Client: The site on the regulatory protein RecX, from Gammaproteobacteria, mixes greasy leucine and methionine side chains with positively charged arginines. How does a small helical binder cover the first while accommodating the second?

The target sequence is: MTERDESSEPTMGEVRLTAMNLLARREHARDELRTKLLKRFGSEGERVKTVDQALARLEEQGLQSDERFTEAFVTARERQGKGPLRIAQELRQKGVSDSLVSLYLDEGDERWWDLANEVRRKRFGDAPVEAPKEKARQARFLQYRGFSHEQVREAIANAPRHP

The starting 83-residue minibinder is: DEEEDDEEEAAANEALQKEARRLLSAAKDSGDGEIDSEKLIEELEDFILSYLKKKGFSARRIVRLYMRGMRSLILLMRRIQRR

Structure prediction before any mutation:
């Protein structure tokens, strides 16, 4: 690869290749990918236009998709024991639209109550909890994991039976 | 998540590798002595995207196979251009 002075500006091909390398590792949100490309190539001159044109083409070709990214992200974070509030916050930080977040994260889905129970059991054990200090400790942990107040309350108040 | 036929993916990878070698060989035979890497990259990209979309591969598989083919072409060009 040879650099020229006017070609210190990246070509579309160079930007696309970099973007495809990132997408080969995992799905990316459009804004996440844009940020990485601008960091790599800079934002002066025609660079922003070239990056945005590459992103638009990747989305048009179906090679980048916020919807696929969102589905994969929710799946991966749920498997890591993260609650829906934390996942939604992380998705918004990556620039995923509120409508798309809502499509894949129904906070009322009973699976989040089940997950809160599972996460509590794995961290703190099966015994019911009565002492106020211990309830507070477990609540802080579950809230940090991103479970809603209602999900945390239910998980602590009714220690799960073994499944 | 690999639920597709590995044979179909292996055949696609072989086709991409063959095309990368063909493009590079044709460029060497031009007699110019200088390889236009951007042109070769563009030609291989056009082949890969057309070929894999016709085969109906998922976006993730297309991207993965694309990178394998491009990596092969880039490595081959680097070996020639070291001189």
């Amino acid at each position: 690869m040879t650099e020229r002075d006017e070609s210190s500006e990246p070509t579309m091909g160079e930007v696309r290749l970099t973007a495809m390398n990132l997408l080969a590792r995992r799905e990316h949100a459009r804004d996440e990918l844009r940020t990485k490309l601008l960091k790599r190539f800079g934002s002066e001159g025609e660079r922003v236009k070239t990056v945005d044109q590459a992103l638009a083409r990747l989305e048009e070709q179906g090679l980048q998709s916020d919807e696929r990214f969102t589905e994969a992200f929710v799946t991966a974070r749920e498997r890591q024991g993260k609650g829906p509030l934390r996942i939604a916050q992380e998705l918004r930080q990556k620039g995923v639209s509120d409508s798309l977040v809502s499509l894949y994260l129904d906070e009322g889905d009973e699976r989040w109550w089940d997950l809160a129970n599972e996460v509590r059991r794995k961290r703190f054990g099966d015994a019911p909890v009565e002492a106020p200090k211990e309830k507070a400790r477990q609540a802080r942990f579950l809230q940090y994991r991103g479970f809603s107040h209602e999900q945390v309350r239910e998980a602590i108040a009714n220690a799960p039976r073994h499944p | 998540d690999e639920e597709e036929d590995d044979e179909e993916e292996a055949a696609a990878n072989e086709a991409l590798q063959k095309e990368a070698r063909r493009l590079l060989s044709a460029a060497k035979d031009s007699g110019d002595g200088e390889i236009d890497s951007e042109k070769l990259i563009e030609e291989l990209e056009d082949f890969i995207l057309s070929y894999l979309k016709k085969k109906g591969f998922s976006a993730r598989r297309i991207v993965r196979l694309y990178m394998r083919g491009m990596r092969s072409l880039i490595l081959l060009m680097r070996r020639i251009q070291r001189r």

Consultant: All structures here are modeled, and every verdict on binding is a prediction from the modeled interface, not a measurement. At the start, the binder's helix 3 lies across target L17, M20, L23 and A24, which are helical, and L63, in a loop. On helix 2, binder E45 forms salt bridges with target R16 and R57. Replacements always refer to the binder, and each design is compared with the parent, the best so far.

Client: What does L49I do in helix 2?

Consultant: It is predicted to improve binding, and this design becomes the parent. Leucine only grazes target R16, Q61 and L63, whereas isoleucine settles against L63. Branching nearer the backbone may suit that hydrophobic neighbor. Elsewhere, binder R64 gains a hydrogen bond to the backbone of target A24 and binder R78 gains one to target T11, while binder M70 loses its packing with target L17.

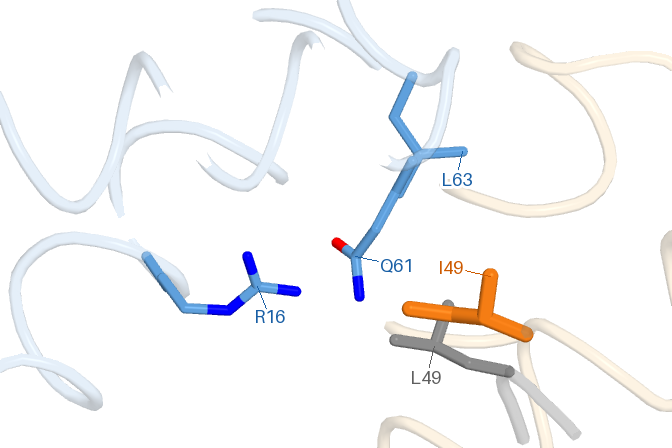
L49I is shown near target R16, Q61 and L63, with the old side chain gray, the new one orange and target residues blue. Dashes in these pictures mark polar contacts in a single prediction; the text follows the consensus of the predictions, so the two can differ.

Client: What about E42D/M67Y?

Consultant: Predicted binding is essentially unchanged, so the parent stays. In helix 2, D42 makes a salt bridge with target R57, which the glutamate only brushes. In helix 3, Y67 keeps methionine's contacts with target L17 and N21 but gives up M20. The gains and losses may cancel.

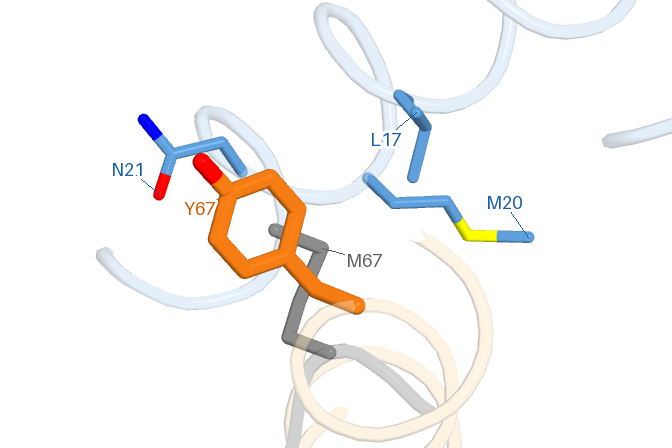
M67Y is shown with target L17, M20 and N21.

Client: And E45Y/V63W?

Consultant: This design ranks far lower, and no reliable bound arrangement emerges. The parent's E45 pairs with target R16 and R57, and its V63 nestles among target M20, L23, A24 and L63. Tyrosine removes the charge and tryptophan probably crowds a snug spot; either could be responsible.

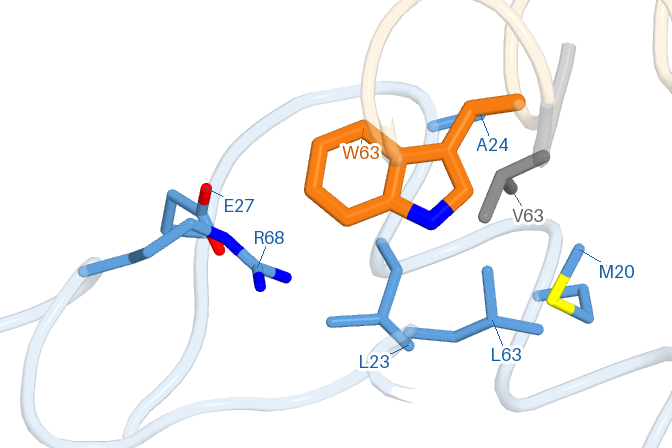
V63W is shown with target M20, L23, A24, L63 and other nearby residues.

Client: How does E43Q fare?

Consultant: It is predicted to bind worse. Neither side chain at this helix 2 position keeps steady contact with the target, although binder R64 loses its hydrogen bond to the backbone of target A24. Losing negative charge might matter near an arginine-rich site, but the local contacts offer no explanation.

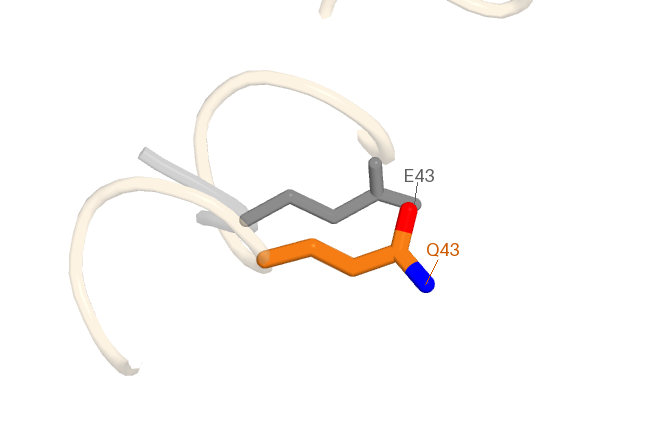
E43Q is shown with no target residue close enough to draw.

Client: What happens with R60L/I62A in helix 3?

Consultant: Predicted affinity is much lower, and the complex cannot be modeled with confidence. In the parent, R60 hydrogen-bonds to the backbone of target A24 and R25, and I62 rests against target L63. Leucine's side chain cannot donate hydrogen bonds and alanine offers less hydrophobic surface, so both changes could contribute.

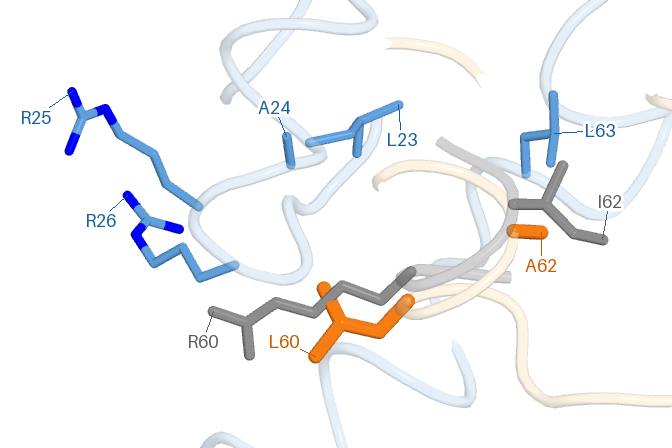
R60L/I62A is shown with target L23, A24, R25, R26 and L63.

Client: What about A59V/M67V in the same helix?

Consultant: The pair is predicted to improve binding and joins L49I in the parent. V59 keeps alanine's contact with target L63 and also reaches R68. V67 covers target L17, M20 and N21 just as methionine does, perhaps with less flexibility to lose on binding. Binder E38 and R71 gain hydrogen bonds to target T11 and N21, respectively, while binder I62 and V63 slip away from target L63. Neither replacement can take the credit alone.

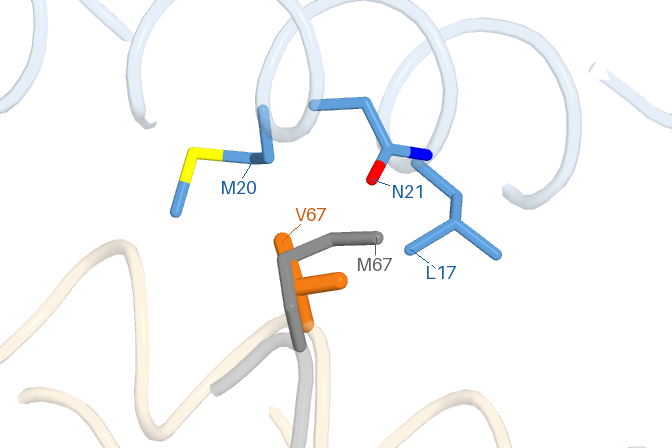
M67V is shown with target L17, M20 and N21.

Client: And V59A/V67T?

Consultant: It ranks about level with the parent, which keeps both valines. A59 loses target R68, and T67, shaped like valine but more polar, holds target M20 and N21 without L17. Binder I62 and V63 regain target L63, and binder D46 hydrogen-bonds to target Q61, which may compensate.

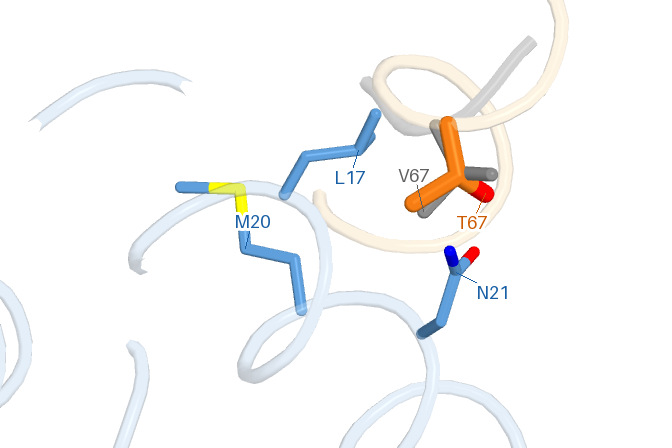
V67T is shown with target L17, M20 and N21.

Client: What is the prediction for I49K/Y66W?

Consultant: It is predicted to bind far worse, with no dependable placement on the target. The parent's I49 touches target L63, and its Y66, in helix 3, lies against target M20. A charge beside leucine and a larger ring beside methionine could each disturb this hydrophobic packing.

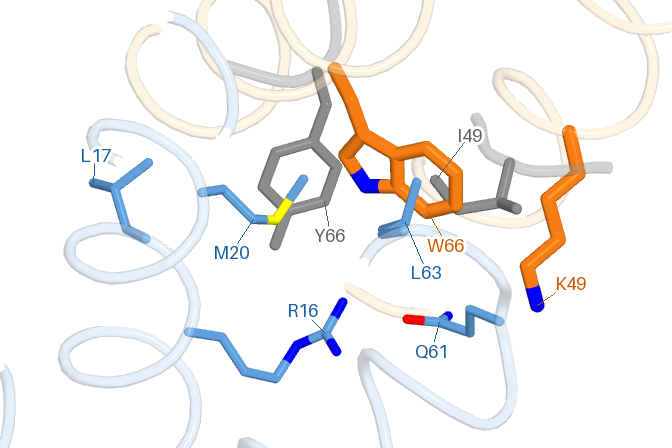
I49K/Y66W is shown with target R16, L17, M20, Q61 and L63.

Client: How about E45A/I49M?

Consultant: Predicted binding is reduced. Alanine gives up E45's salt bridges with target R16 and R57 and its hydrogen bond to target Q61. M49 keeps contact with target L63 and adds Q61, but that extra packing probably cannot make up for the missing charge pairs.

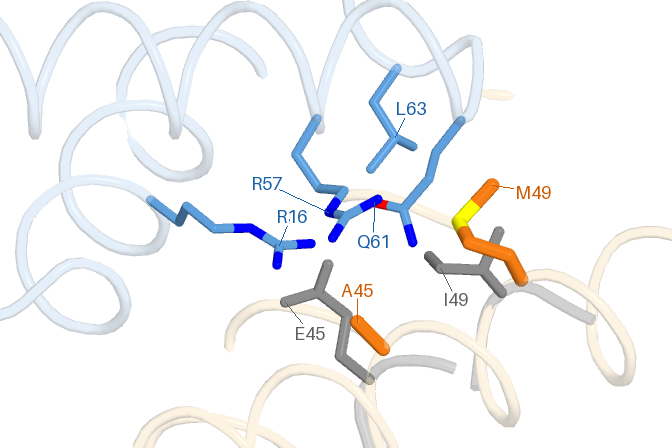
E45A/I49M is shown with target R16, R57, Q61 and L63.

Client: And I49L/M70A?

Consultant: This design ranks lower. L49 touches target Q61 as well as L63, while position 70 in helix 3 only skims target L17 with either side chain. The contacts do not account for the drop, though it agrees with the earlier preference for isoleucine over leucine.

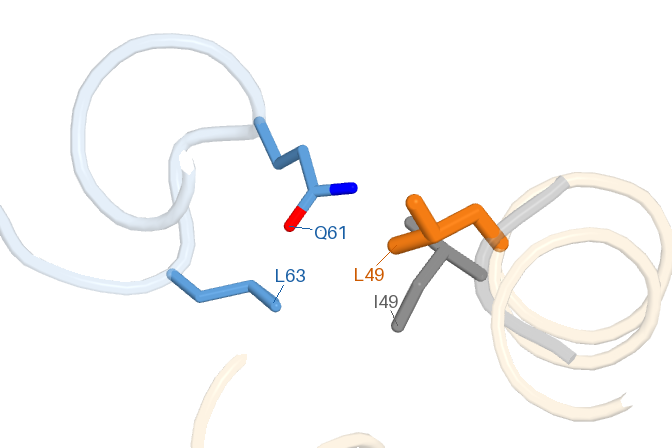
I49L is shown with target Q61 and L63.

Client: What does V67I/R71F do?

Consultant: It is predicted to impair binding. I67 meets the same target residues as valine: L17, M20 and N21. Further along helix 3, phenylalanine loses R71's hydrogen bond to target N21 and finds no lasting contact, and binder E38 loses its bond to target T11. Those polar losses may contribute, but isoleucine's extra bulk could too.

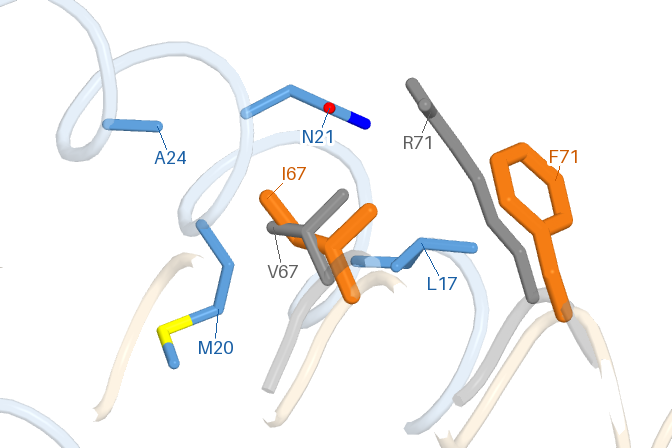
V67I/R71F is shown with target L17, M20, N21 and A24.

Client: What about E14R/V63A?

Consultant: Predicted affinity is higher, and both replacements carry forward. Position 14, in helix 1, has no stable target contact before or after. A63 keeps valine's contacts with target M20, L23 and A24, and binder R60 now leans against A24, although binder R71 loses its bond to target N21. The smaller side chain may let helix 3 sit closer, but an indirect effect of E14R remains possible.

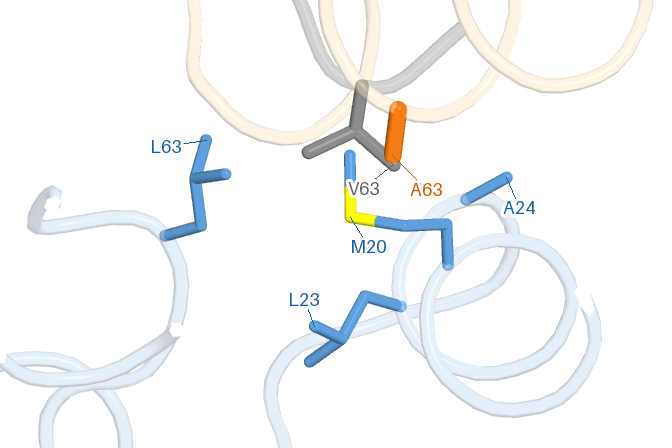
V63A is shown with target M20, L23, A24 and L63.

Client: How does E45Q/K53N compare, both in helix 2?

Consultant: It is predicted to bind worse. Q45 still touches target R16 and hydrogen-bonds to the backbone of target G13, but a neutral amide cannot keep the salt bridges to R16 and R57. The shorter N53 loses lysine's hydrogen bond to the backbone of target Q61. Binder D46 picks up a salt bridge with target R16, apparently without making good these losses.

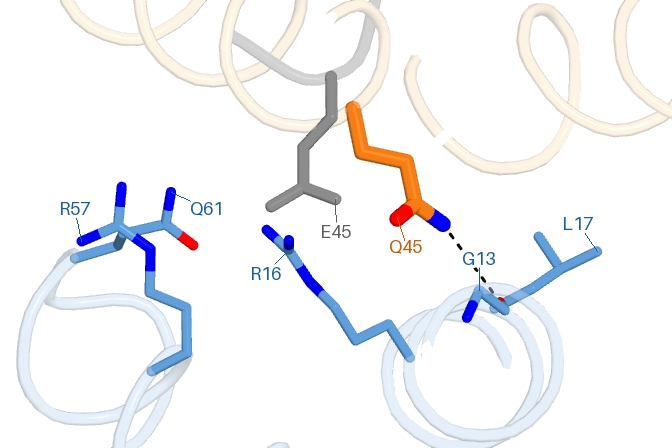
E45Q is shown with target G13, R16, L17, R57 and Q61.

Client: And R60W/Y66E?

Consultant: Predicted binding is sharply reduced. W60 preserves arginine's packing with target A24 and R25 and the hydrogen bond to A24's backbone. E66 gains a salt bridge with target R16 and still touches M20, but loses tyrosine's contact with target L17, as does neighboring binder V67. Trading an aromatic ring for a charge on this greasy patch is the likelier cause, though it is not isolated.

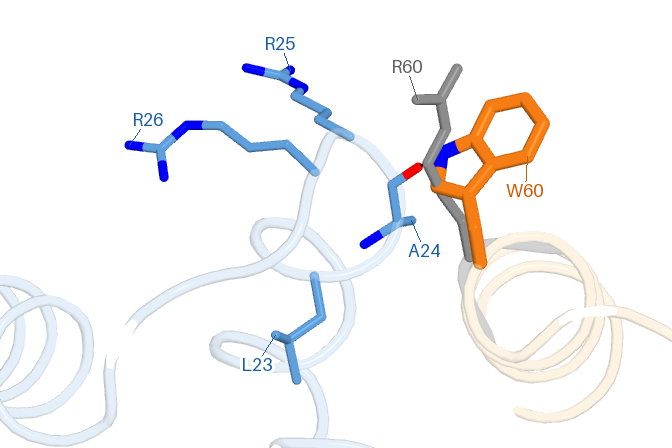
R60W is shown with target L23, A24, R25 and R26.

Client: What happens with V59L/A63W?

Consultant: The design ranks much lower, and the model yields no trustworthy complex. The parent's V59 meets target L63 and R68, and its A63 fits against target M20, L23 and A24. Both replacements add bulk. This is the same outcome as with the other design carrying W63, which suggests too little room for tryptophan.

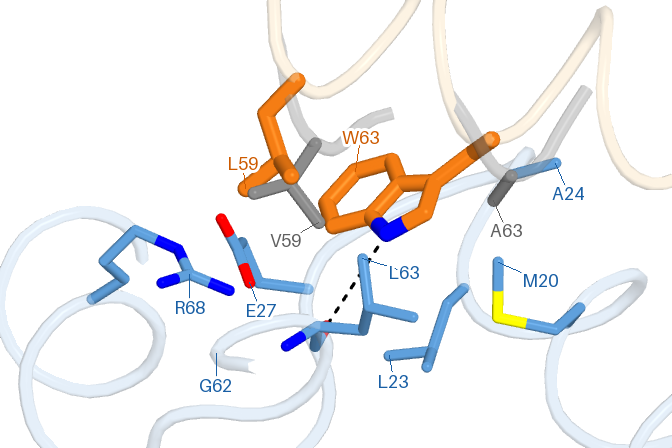
V59L/A63W is shown with target M20, L23, A24, L63, R68 and other nearby residues.

Client: What about E38T/Y66L?

Consultant: It is predicted to impair binding severely. In helix 2, threonine gives up only E38's faint contact with target T11. L66 retains target M20 but not L17. Binder A63 also loses target M20, and binder E45 its salt bridge with target R57. Leucine is hydrophobic, so greasiness alone may not substitute for tyrosine's flat shape and reach.

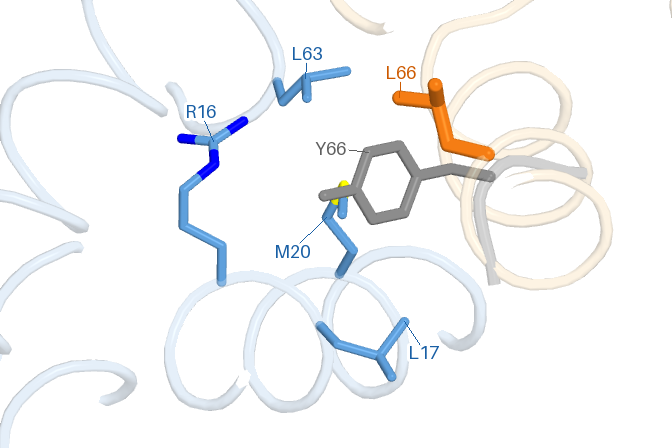
Y66L is shown with target R16, L17, M20 and L63.

Client: And E45D/V59A?

Consultant: This design is predicted to bind better and becomes the parent. The shorter D45 keeps both salt bridges, to target R16 and R57, while A59 retains target L63 and releases R68. Binder E42 now pairs with target R57 and binder K53 lies against target Q61, although binder I49 loses target L63. A shorter acid may draw helix 2 toward the arginines, but the two replacements cannot be separated.

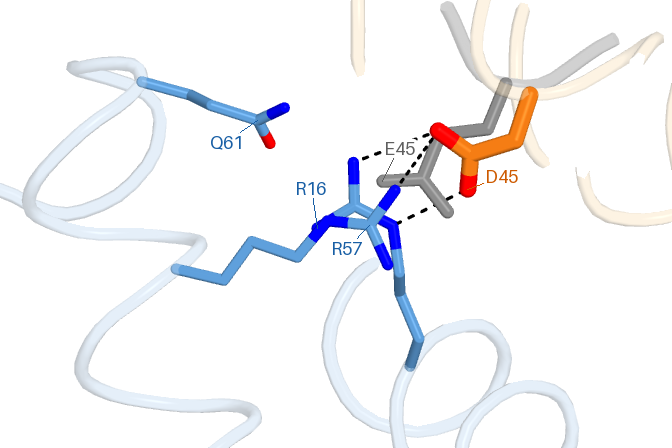
E45D is shown with target R16, R57 and Q61.

Client: Which design is best overall?

Consultant: That one, which carries E14R/E45D/L49I/V63A/M67V relative to the start. It ranks far higher than the starting binder, and its interface is predicted with confidence.

Its sequence is: DEEEDDEEEAAANRALQKEARRLLSAAKDSGDGEIDSEKLIEELDDFIISYLKKKGFSARRIARLYVRGMRSLILLMRRIQRR

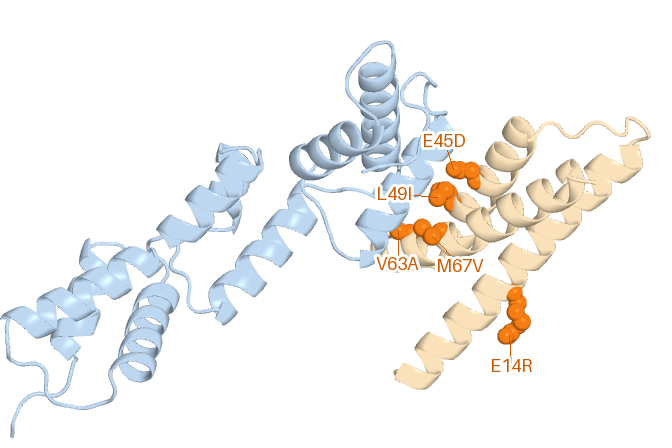
The whole final complex is shown with the target pale blue, the binder pale orange and side chains that differ from the start as orange spheres.

Client: So what does this target want from a binder?

Consultant: The predictions favor a compact hydrophobic face on helix 3 beside an acidic patch on helix 2. On helix 3, they favor alanine at 63 against target M20, L23 and A24, tyrosine at 66 over target L17 and M20, and valine at 67, although that position appears fairly tolerant. Alanine or valine at 59, with I62, covers target L63. Binder M70 adds contact with target L17, and binder R60 hydrogen-bonds to the backbone of target A24 and R25.

On helix 2, they favor an acid at 45 for target R16 and R57, supported by binder E42, with isoleucine at 49 and lysine at 53 to reach target Q61.

They argue against tryptophan at 63, a neutral residue at 45, and tryptophan, glutamate or leucine at 66. Those warnings all come from paired replacements, so they rest on recurring patterns. E43Q is disfavored on its own, even without a steady target contact.